Q: The target is a Hint domain-containing protein from Sulfitobacter: MKREAFIKLCGETLYHVSAATNENQIAARGLMSAAALAAQADIEPADIALRKHRIIIDGTATLNHQLPLLKGRARTASFLEGHSLKTWAMQLDQRVFLGTATKLDALKGSFELPTTVFALDSGLVFDAFVDDLYLSPINSGNADRLPALRGDWIYVPARSSVQDFRTNRQKRGLVKNRDTVREISLTCAIPPEVLKSLRV

The starting binder is this nanobody: QVQLVESGGGLVQPRGSLRLSCAASGFTSSIYAMSWYRQAPGKEREMVSTIVIGPDLTNYSDSVKGRFTISRDNAKNTVYLHMNSLKPEDTAVYYCNAHTRRDSPWGQGTQVTVSS

Folding the sequences together gives this model.
């Protein structure tokens, strides 16, 4: 899609929500996926998957738990195409997640801890990262909220047309509010000097 | 794998000018940003300037703002650092750093020496 269509779908500002204890490491290291943070500490991605508790990497980076995948795990697994619950958890750990303004309060509440929020210009994020930027019509982790099928296909490339995003929703029975974006994700990091330039 | 080659360093008098170049090759994925860092003997490597490639958004450290300019060649994965009004404290090895999808490779560095 074009830049202006992305902004219309996702809003003018995107938000990354993290534990407040992560503010300094994010300023120093940028926005990194859980898997990338683990890899820098020589921890295998499989060893952090389906974590019941928050993990502190190198004494500096807190990874949030994955309890929503574990609650109702049989139901959640039954909605997965092409994945086990573990391989799905590992897929989520490869991504940097961003939210829209309408999802910000829900994202903050999911931490059960004090949070920090990084507000980013959505147009600049698109300009810098369009080839690694994805829109999802459904949340990745909580099937109890929206009991619908999930798989790799929920991550629609930002270069895809608006119609491709709407078609993705329709194929999965998500017919209300055809332009609703539930999640935004990156398959790459945002380096600290780039993050500084994108903040609003 | 991306390889970075810096050039354009040398010996220059105070208040002189230099242009550094960093050419990226070994294309495998898009470069999102390119940065210049410098390291003086006995000091930590510090950021000098960054360009975010998509929006061509630039930033500078306070120590070089107004004296240095980062730019890129539209046709190439090449960035330049135009250094003006050079001071002895600008003496350092200057490194190019690129950010790709998977890694952030460094160049070998080029020496800039501003004579006293």
């Amino acid at each position: 899609m074009k830049r202006e269509a992305f902004i219309k779908l996702c809003g003018e500002t995107l938000y990354h929500v993290s534990a407040a204890t992560n503010e300094n490491q994010i300023a120093a290291r940028g926005l990194m996926s859980a898997a990338a943070l683990a890899a820098q500490a020589d921890i295998e991605p499989a060893d952090i998957a389906l974590r019941k508790h928050r993990i502190i990497i190198d004494g500096t980076a807190t990874l949030n738990h994955q309890l929503p995948l574990l609650k109702g795990r049989a139901r959640t697994a039954s909605f997965l195409e092409g994945h086990s619950l573990k391989t799905w958890a590992m897929q989520l750990d490869q991504r940097v997640f961003l939210g829209t303004a309408t999802k910000l309060d829900a994202l903050k509440g999911s931490f059960e801890l004090p949070t920090t929020v990084f507000a980013l210009d959505s147009g600049l994020v698109f300009d810098a990262f369009v080839d690694d930027l994805y829109l999802s019509p459904i949340n990745s982790g909580n099937a109890d909220r929206l009991p619908a099928l999930r798989g790799d296909w929920i991550y629609v490339p930002a270069r895809s047309s608006v119609q491709d995003f709407r078609t993705n929703r329709q194929k999965r029975g998500l017919v209300k509010n055809r332009d609703t974006v539930r999640e935004i994700s990156l398959t790459c990091a945002i380096p600290p000097e780039v993050l500084k330039s994108l903040r609003v | 794998q991306v390889q970075l080659v810096e050039s354009g360093g040398g010996l220059v008098q105070p208040r002189g000018s230099l242009r550094l170049s960093c050419a990226a090759s070994g294309f495998t994925s898009s470069i999102y940003a390119m940065s210049w860092y410098r390291q003086a003997p006995g000091k930590e490597r510090e950021m000098v300037s960054t360009i975010v490639i998509g929006p061509d958004l630039t930033n500078y450290s306070d120590s070089v703002k107004g004296r240095f300019t980062i730019s890129r060649d539209n046709a190439k994965n090449t960035v330049y650092l135009h250094m003006n009004s050079l001071k002895p404290e600008d003496t350092a090895v200057y490194y190019c750093n690129a950010h790709t999808r998977r890694d952030s490779p460094w160049g070998q560095g080029t020496q800039v020496t501003v004579s006293s």

How does it sit?

A: All structures here are predicted, and every outcome reflects a computed assessment of the interface, not a measurement. Numbering is sequential along each chain, not by an antibody scheme, and every residue mentioned above 116 is the target's.

The nanobody's S35, Y37 and H99 hydrogen-bond to target E193, while Y32 and R101 engage D132. In CDR2, V52, P55 and L57 lie against two target helices, and N59 hydrogen-bonds to S197 and the E193 backbone.

Q: What does N59D/R101Y do, given those N59 bonds and R101's salt bridge to D132?

A: The modelled interface deteriorates sharply, leaving no reliable pose. Adding negative charge and removing positive charge probably suits this acidic site poorly, though neither swap is isolated.

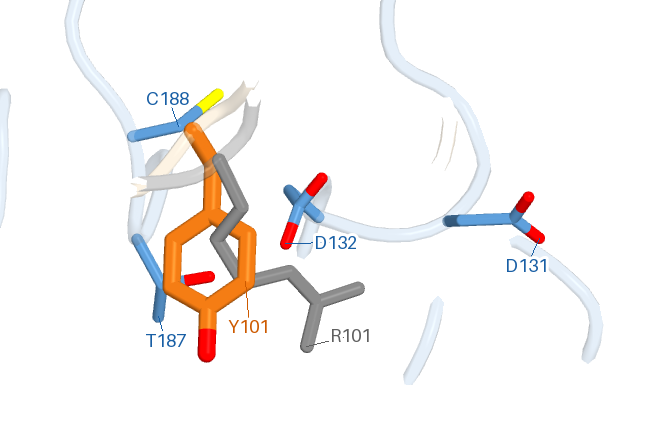
R101Y is overlaid on the earlier pose near D131, D132, T187 and C188, with the old side chain gray, the new one orange and target residues blue. The close-ups each come from a single predicted structure, whose polar contacts are dashed; the discussion ignores those that don't recur across predictions.

Q: H99 in CDR3 touches P191 and hydrogen-bonds to E193. What about H99F?

A: There is a large deterioration, and the binder cannot be placed with confidence. Phenylalanine cannot make that hydrogen bond, which may matter in this design.

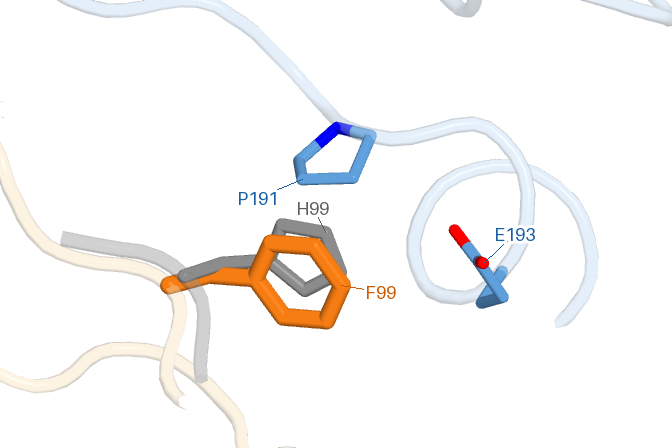
H99F is shown beside target P191 and E193.

Q: And T58A, at a CDR2 position with no consistent target contact?

A: The modelled interface improves greatly, making this the best design so far. Alanine makes no stable contact either, but the backbone of binder Y60 gains a hydrogen bond to K196. The effect may be indirect, through how this stretch settles.

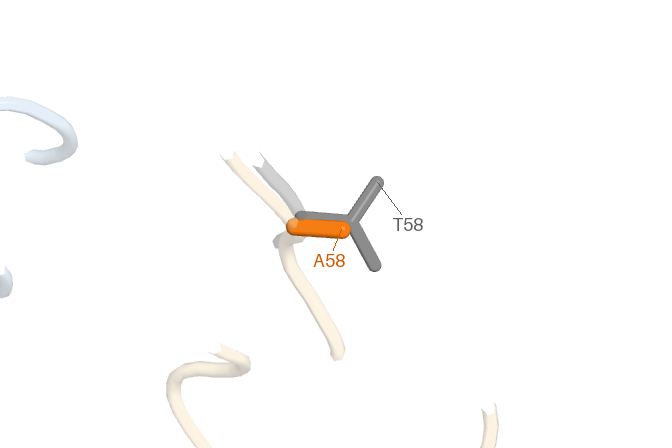
T58A is shown with no target residue near enough to draw.

Q: With T58A kept, what comes of S35K/R101F, replacing partners of E193 and D132?

A: It deteriorates badly, with no dependable pose. Lysine may not fit serine's space, and phenylalanine cannot form a salt bridge; either could be responsible.

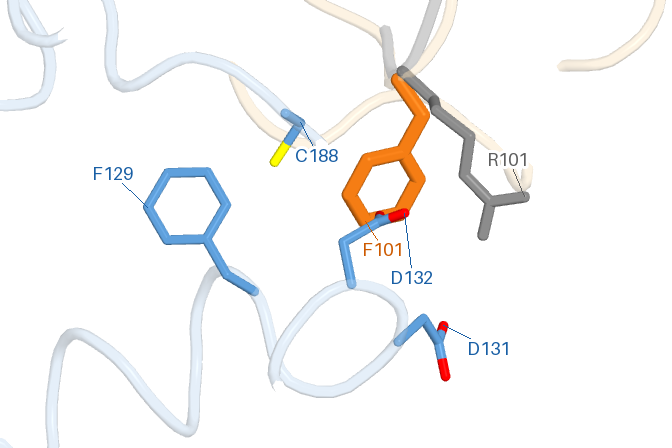
R101F is overlaid on the earlier pose near target F129, D131, D132 and C188.

Q: G54 in CDR2 only grazes D127 and A128. How does G54N fare?

A: The modelled interface deteriorates. Asparagine adds no real contact, and neighbouring P55 loses its packing against both residues, suggesting that the loop shifts without compensation.

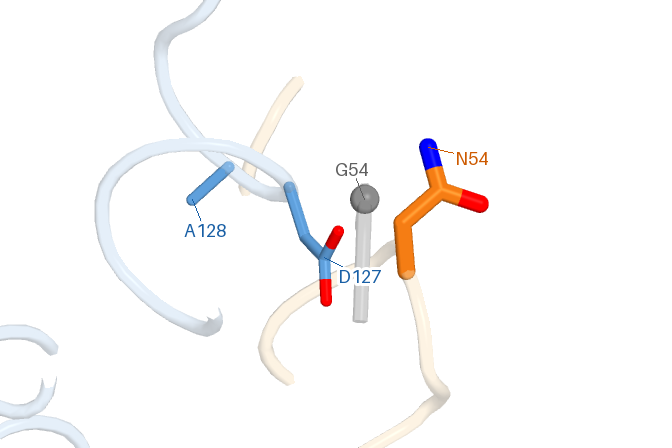
G54N is shown beside target D127 and A128.

Q: N59 now touches K196 as well as bonding to S197 and the E193 backbone. What happens with N59Q?

A: A steep deterioration follows. Glutamine keeps the K196 and S197 contacts but misses the E193 backbone. The Y60 bond goes too, as does packing of L57 against L124 and H99 against E193. One extra methylene seems to misplace the amide.

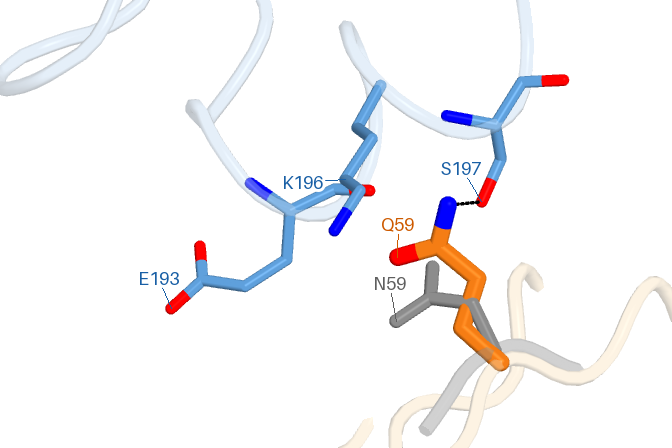
N59Q is shown with target E193, K196 and S197.

Q: What about S35G, in CDR1, where serine hydrogen-bonds to E193?

A: The modelled interface deteriorates heavily. Glycine has no lasting target contact, N59 loses its E193 bond, Y60 its K196 bond, and L57 its contact with S197. The small hydroxyl may help align this whole patch.

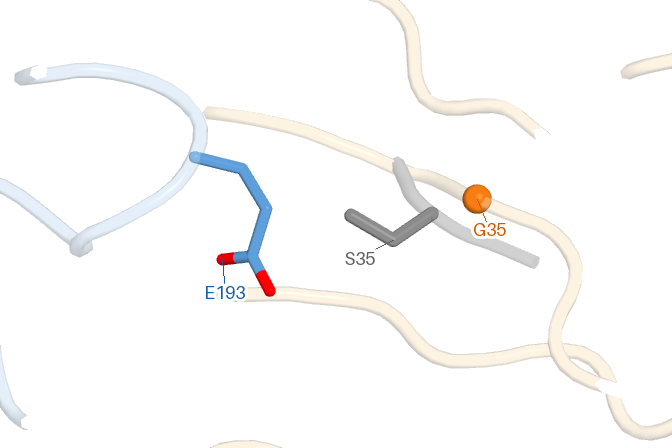
S35G is shown beside target E193.

Q: P55 rests against D127 and A128. What does P55I give?

A: A large deterioration, without a trustworthy pose. Isoleucine is also nonpolar, so proline's compact shape or its restraint on the backbone may be what counts.

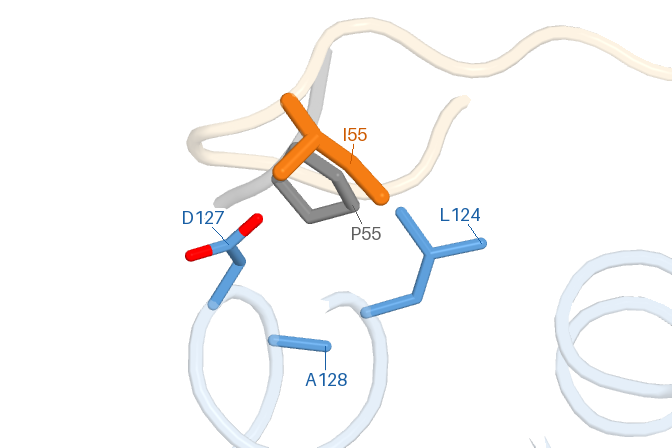
P55I is shown with target L124, D127 and A128.

Q: And P55K/L57W, changing that proline along with the leucine touching L124 and S197?

A: This variant's modelled interface also deteriorates severely, and its placement is uncertain. Losing proline could be enough, although bulky tryptophan may also crowd the helices.

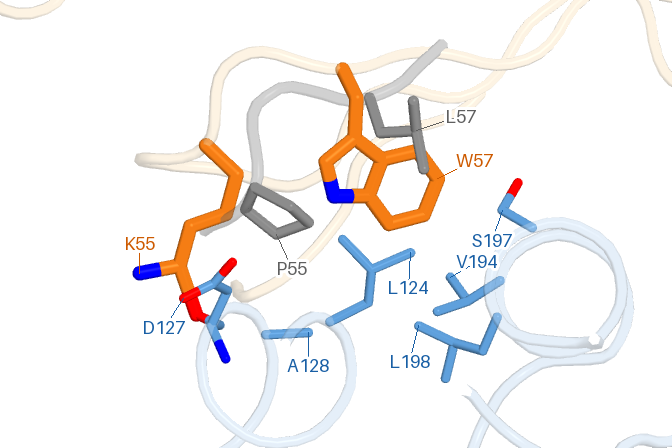
P55K/L57W is shown with target L124, D127, A128, V194, S197 and L198.

Q: Y32 in CDR1 lies against F129 and C188, while G54 hardly reaches the target. What does Y32K/G54R do?

A: The modelled interface improves, and both swaps join T58A in the best design so far. K32 keeps the F129 contact and forms a salt bridge with D132. R54 lies against D127, hydrogen-bonds to its backbone and pairs with D131. Matching these acidic residues plausibly outweighs R54's closeness to positive R159 and the loss of P55's packing against D127 and A128.

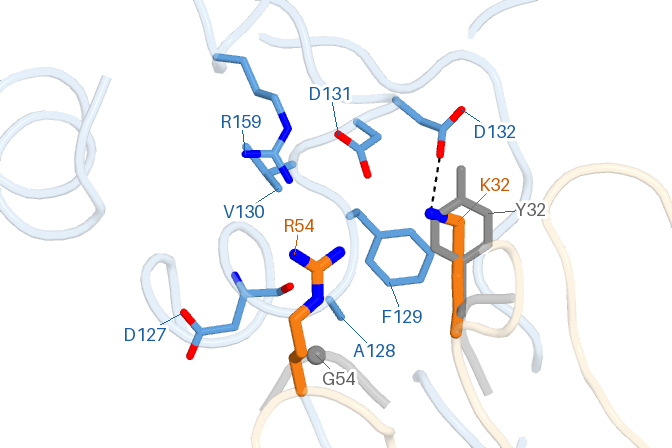
Y32K/G54R is shown with target D127 through D132 and R159.

Q: On that design, R101 touches D132 and forms a salt bridge with it. What about R101K?

A: The result is essentially unchanged, so arginine stays. Lysine keeps the bridge and adds contact with C188, suggesting that charge matters more here than shape.

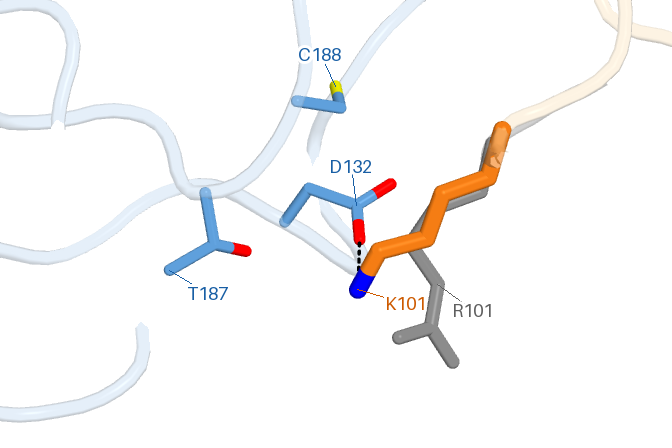
R101K is shown with target D132, T187 and C188.

Q: What if R54G restores glycine where arginine engages D127 and D131?

A: The modelled interface deteriorates. Glycine merely brushes D127. P55 regains its earlier packing, but L57 loses its packing against L124 and R101 against D132. Since K32 is still present, R54 appears to contribute in its own right.

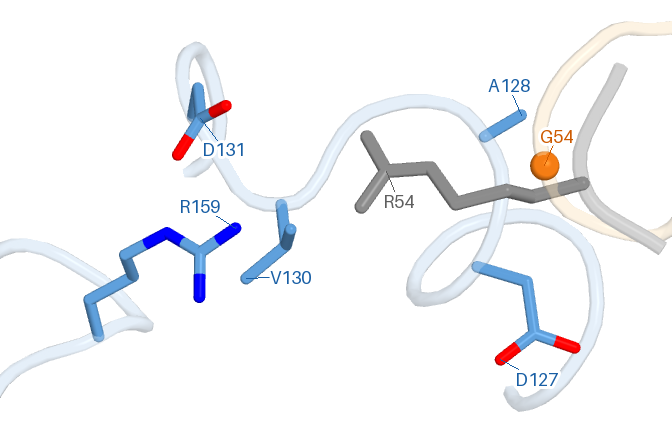
R54G is shown with target D127, A128, V130, D131 and R159.

Q: A33 in CDR1 makes only glancing contact with V194. How does A33Y turn out?

A: The deterioration is large, and no clear pose emerges. There is probably too little room for an aromatic ring.

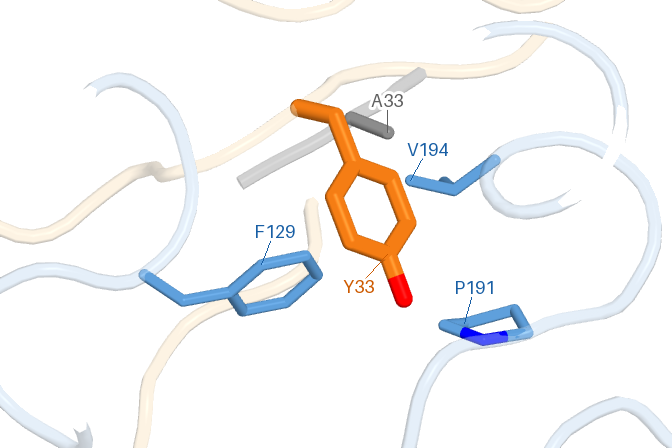
A33Y is shown with target F129, P191 and V194.

Q: And R54G/R101K, replacing the arginines paired with D131 and D132?

A: The modelled interface deteriorates. K101 holds the D132 bridge and touches T187 and C188, and P55 repacks against D127 and A128, but the D131 bridge is gone. The single swaps point to losing R54 as the likely cause.

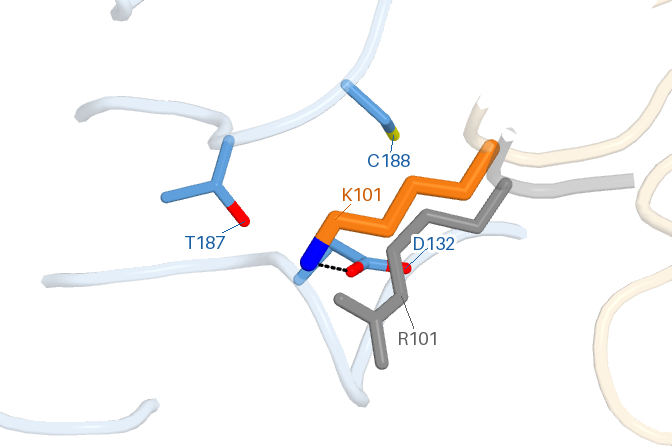
R101K is shown beside target D132, T187 and C188.

Q: K32 touches F129, and both it and R101 pair with D132. What does K32R/R101L do?

A: It brings a severe deterioration, with no convincing placement. Position 32 stays positive, so the lost charge at 101 is the likelier culprit, though the swaps are not separated.

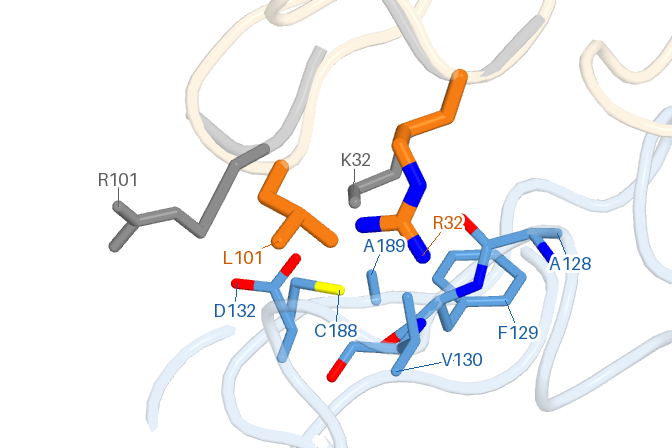
K32R/R101L is overlaid on the earlier pose near target residues including F129, D132 and C188.

Q: What about N59G, removing the side chain that meets E193, K196 and S197?

A: The modelled interface deteriorates drastically, and the pose is too uncertain to read contacts from. Together with N59Q, this suggests that both the amide and its reach matter.

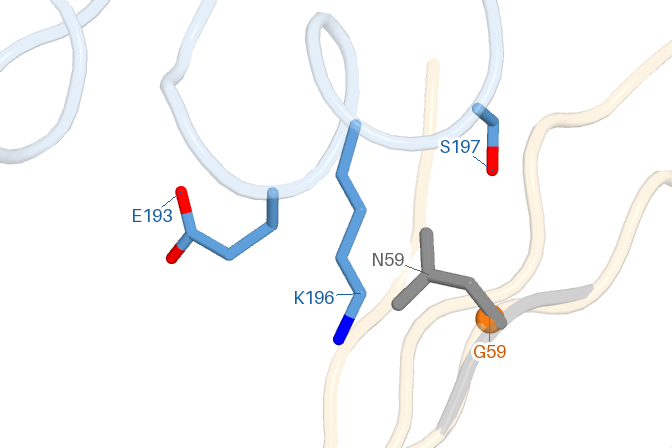
N59G is overlaid on the earlier pose near target E193, K196 and S197.

Q: In the best design so far, H99 touches just P191. What does H99F do here?

A: The modelled interface improves, and the swap is kept. F99 nestles against F129, C188 and P191, and K32 gains contact with C188, while Y37 loses packing against E193. The same swap is very unfavorable in the starting design, where histidine hydrogen-bonds to E193. Here that bond is already absent, so phenylalanine may fill a nonpolar patch at little cost.

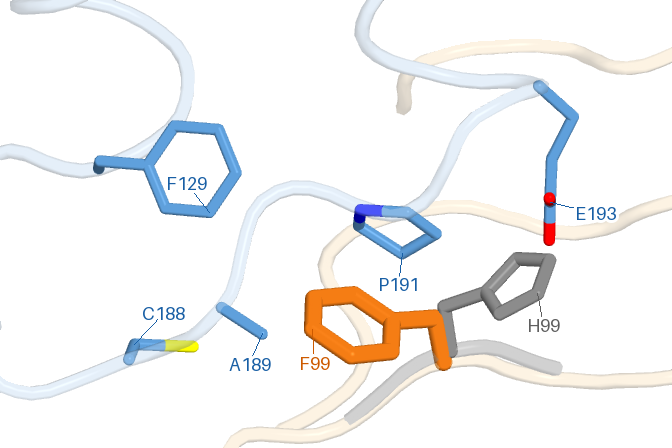
H99F is shown with target F129, C188, A189, P191 and E193.

Q: Which design is best overall?

A: The one carrying Y32K/G54R/T58A/H99F, whose modelled interface is confident and greatly improved over the start: QVQLVESGGGLVQPRGSLRLSCAASGFTSSIKAMSWYRQAPGKEREMVSTIVIRPDLANYSDSVKGRFTISRDNAKNTVYLHMNSLKPEDTAVYYCNAFTRRDSPWGQGTQVTVSS

In its predicted complex, R54 hydrogen-bonds to the backbones of D127 and A128. Neither its D131 salt bridge nor S35's bond to E193 appears, so those contacts are less certain.

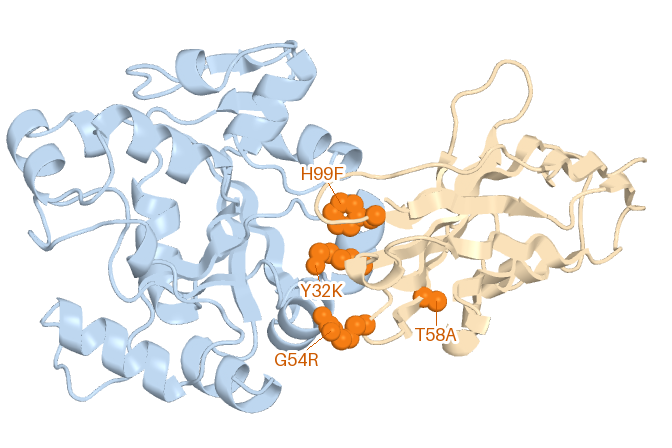
The final complex shows the target in pale blue, the binder in pale orange and the changed side chains as orange spheres.

Q: What does this target want from a binder?

A: The predictions favor positive side chains facing the acidic stretch from D127 to D132: lysine at 32, arginine at 54, and either at 101. They favor phenylalanine at 99 against F129, C188 and P191, though that gain is seen only with the other three swaps present.

Along the helix from E193 to S197, they favor asparagine at 59 and serine at 35, with alanine at 58 apparently helping the Y60 backbone reach K196. Y37 and T50 also meet E193, while P55 and L57 cover L124.

They disfavor bulk at 33, replacing P55, and lengthening or removing the side chain at 59. Losing the charge at 101 also looks risky, though every variant that does so carries a second swap.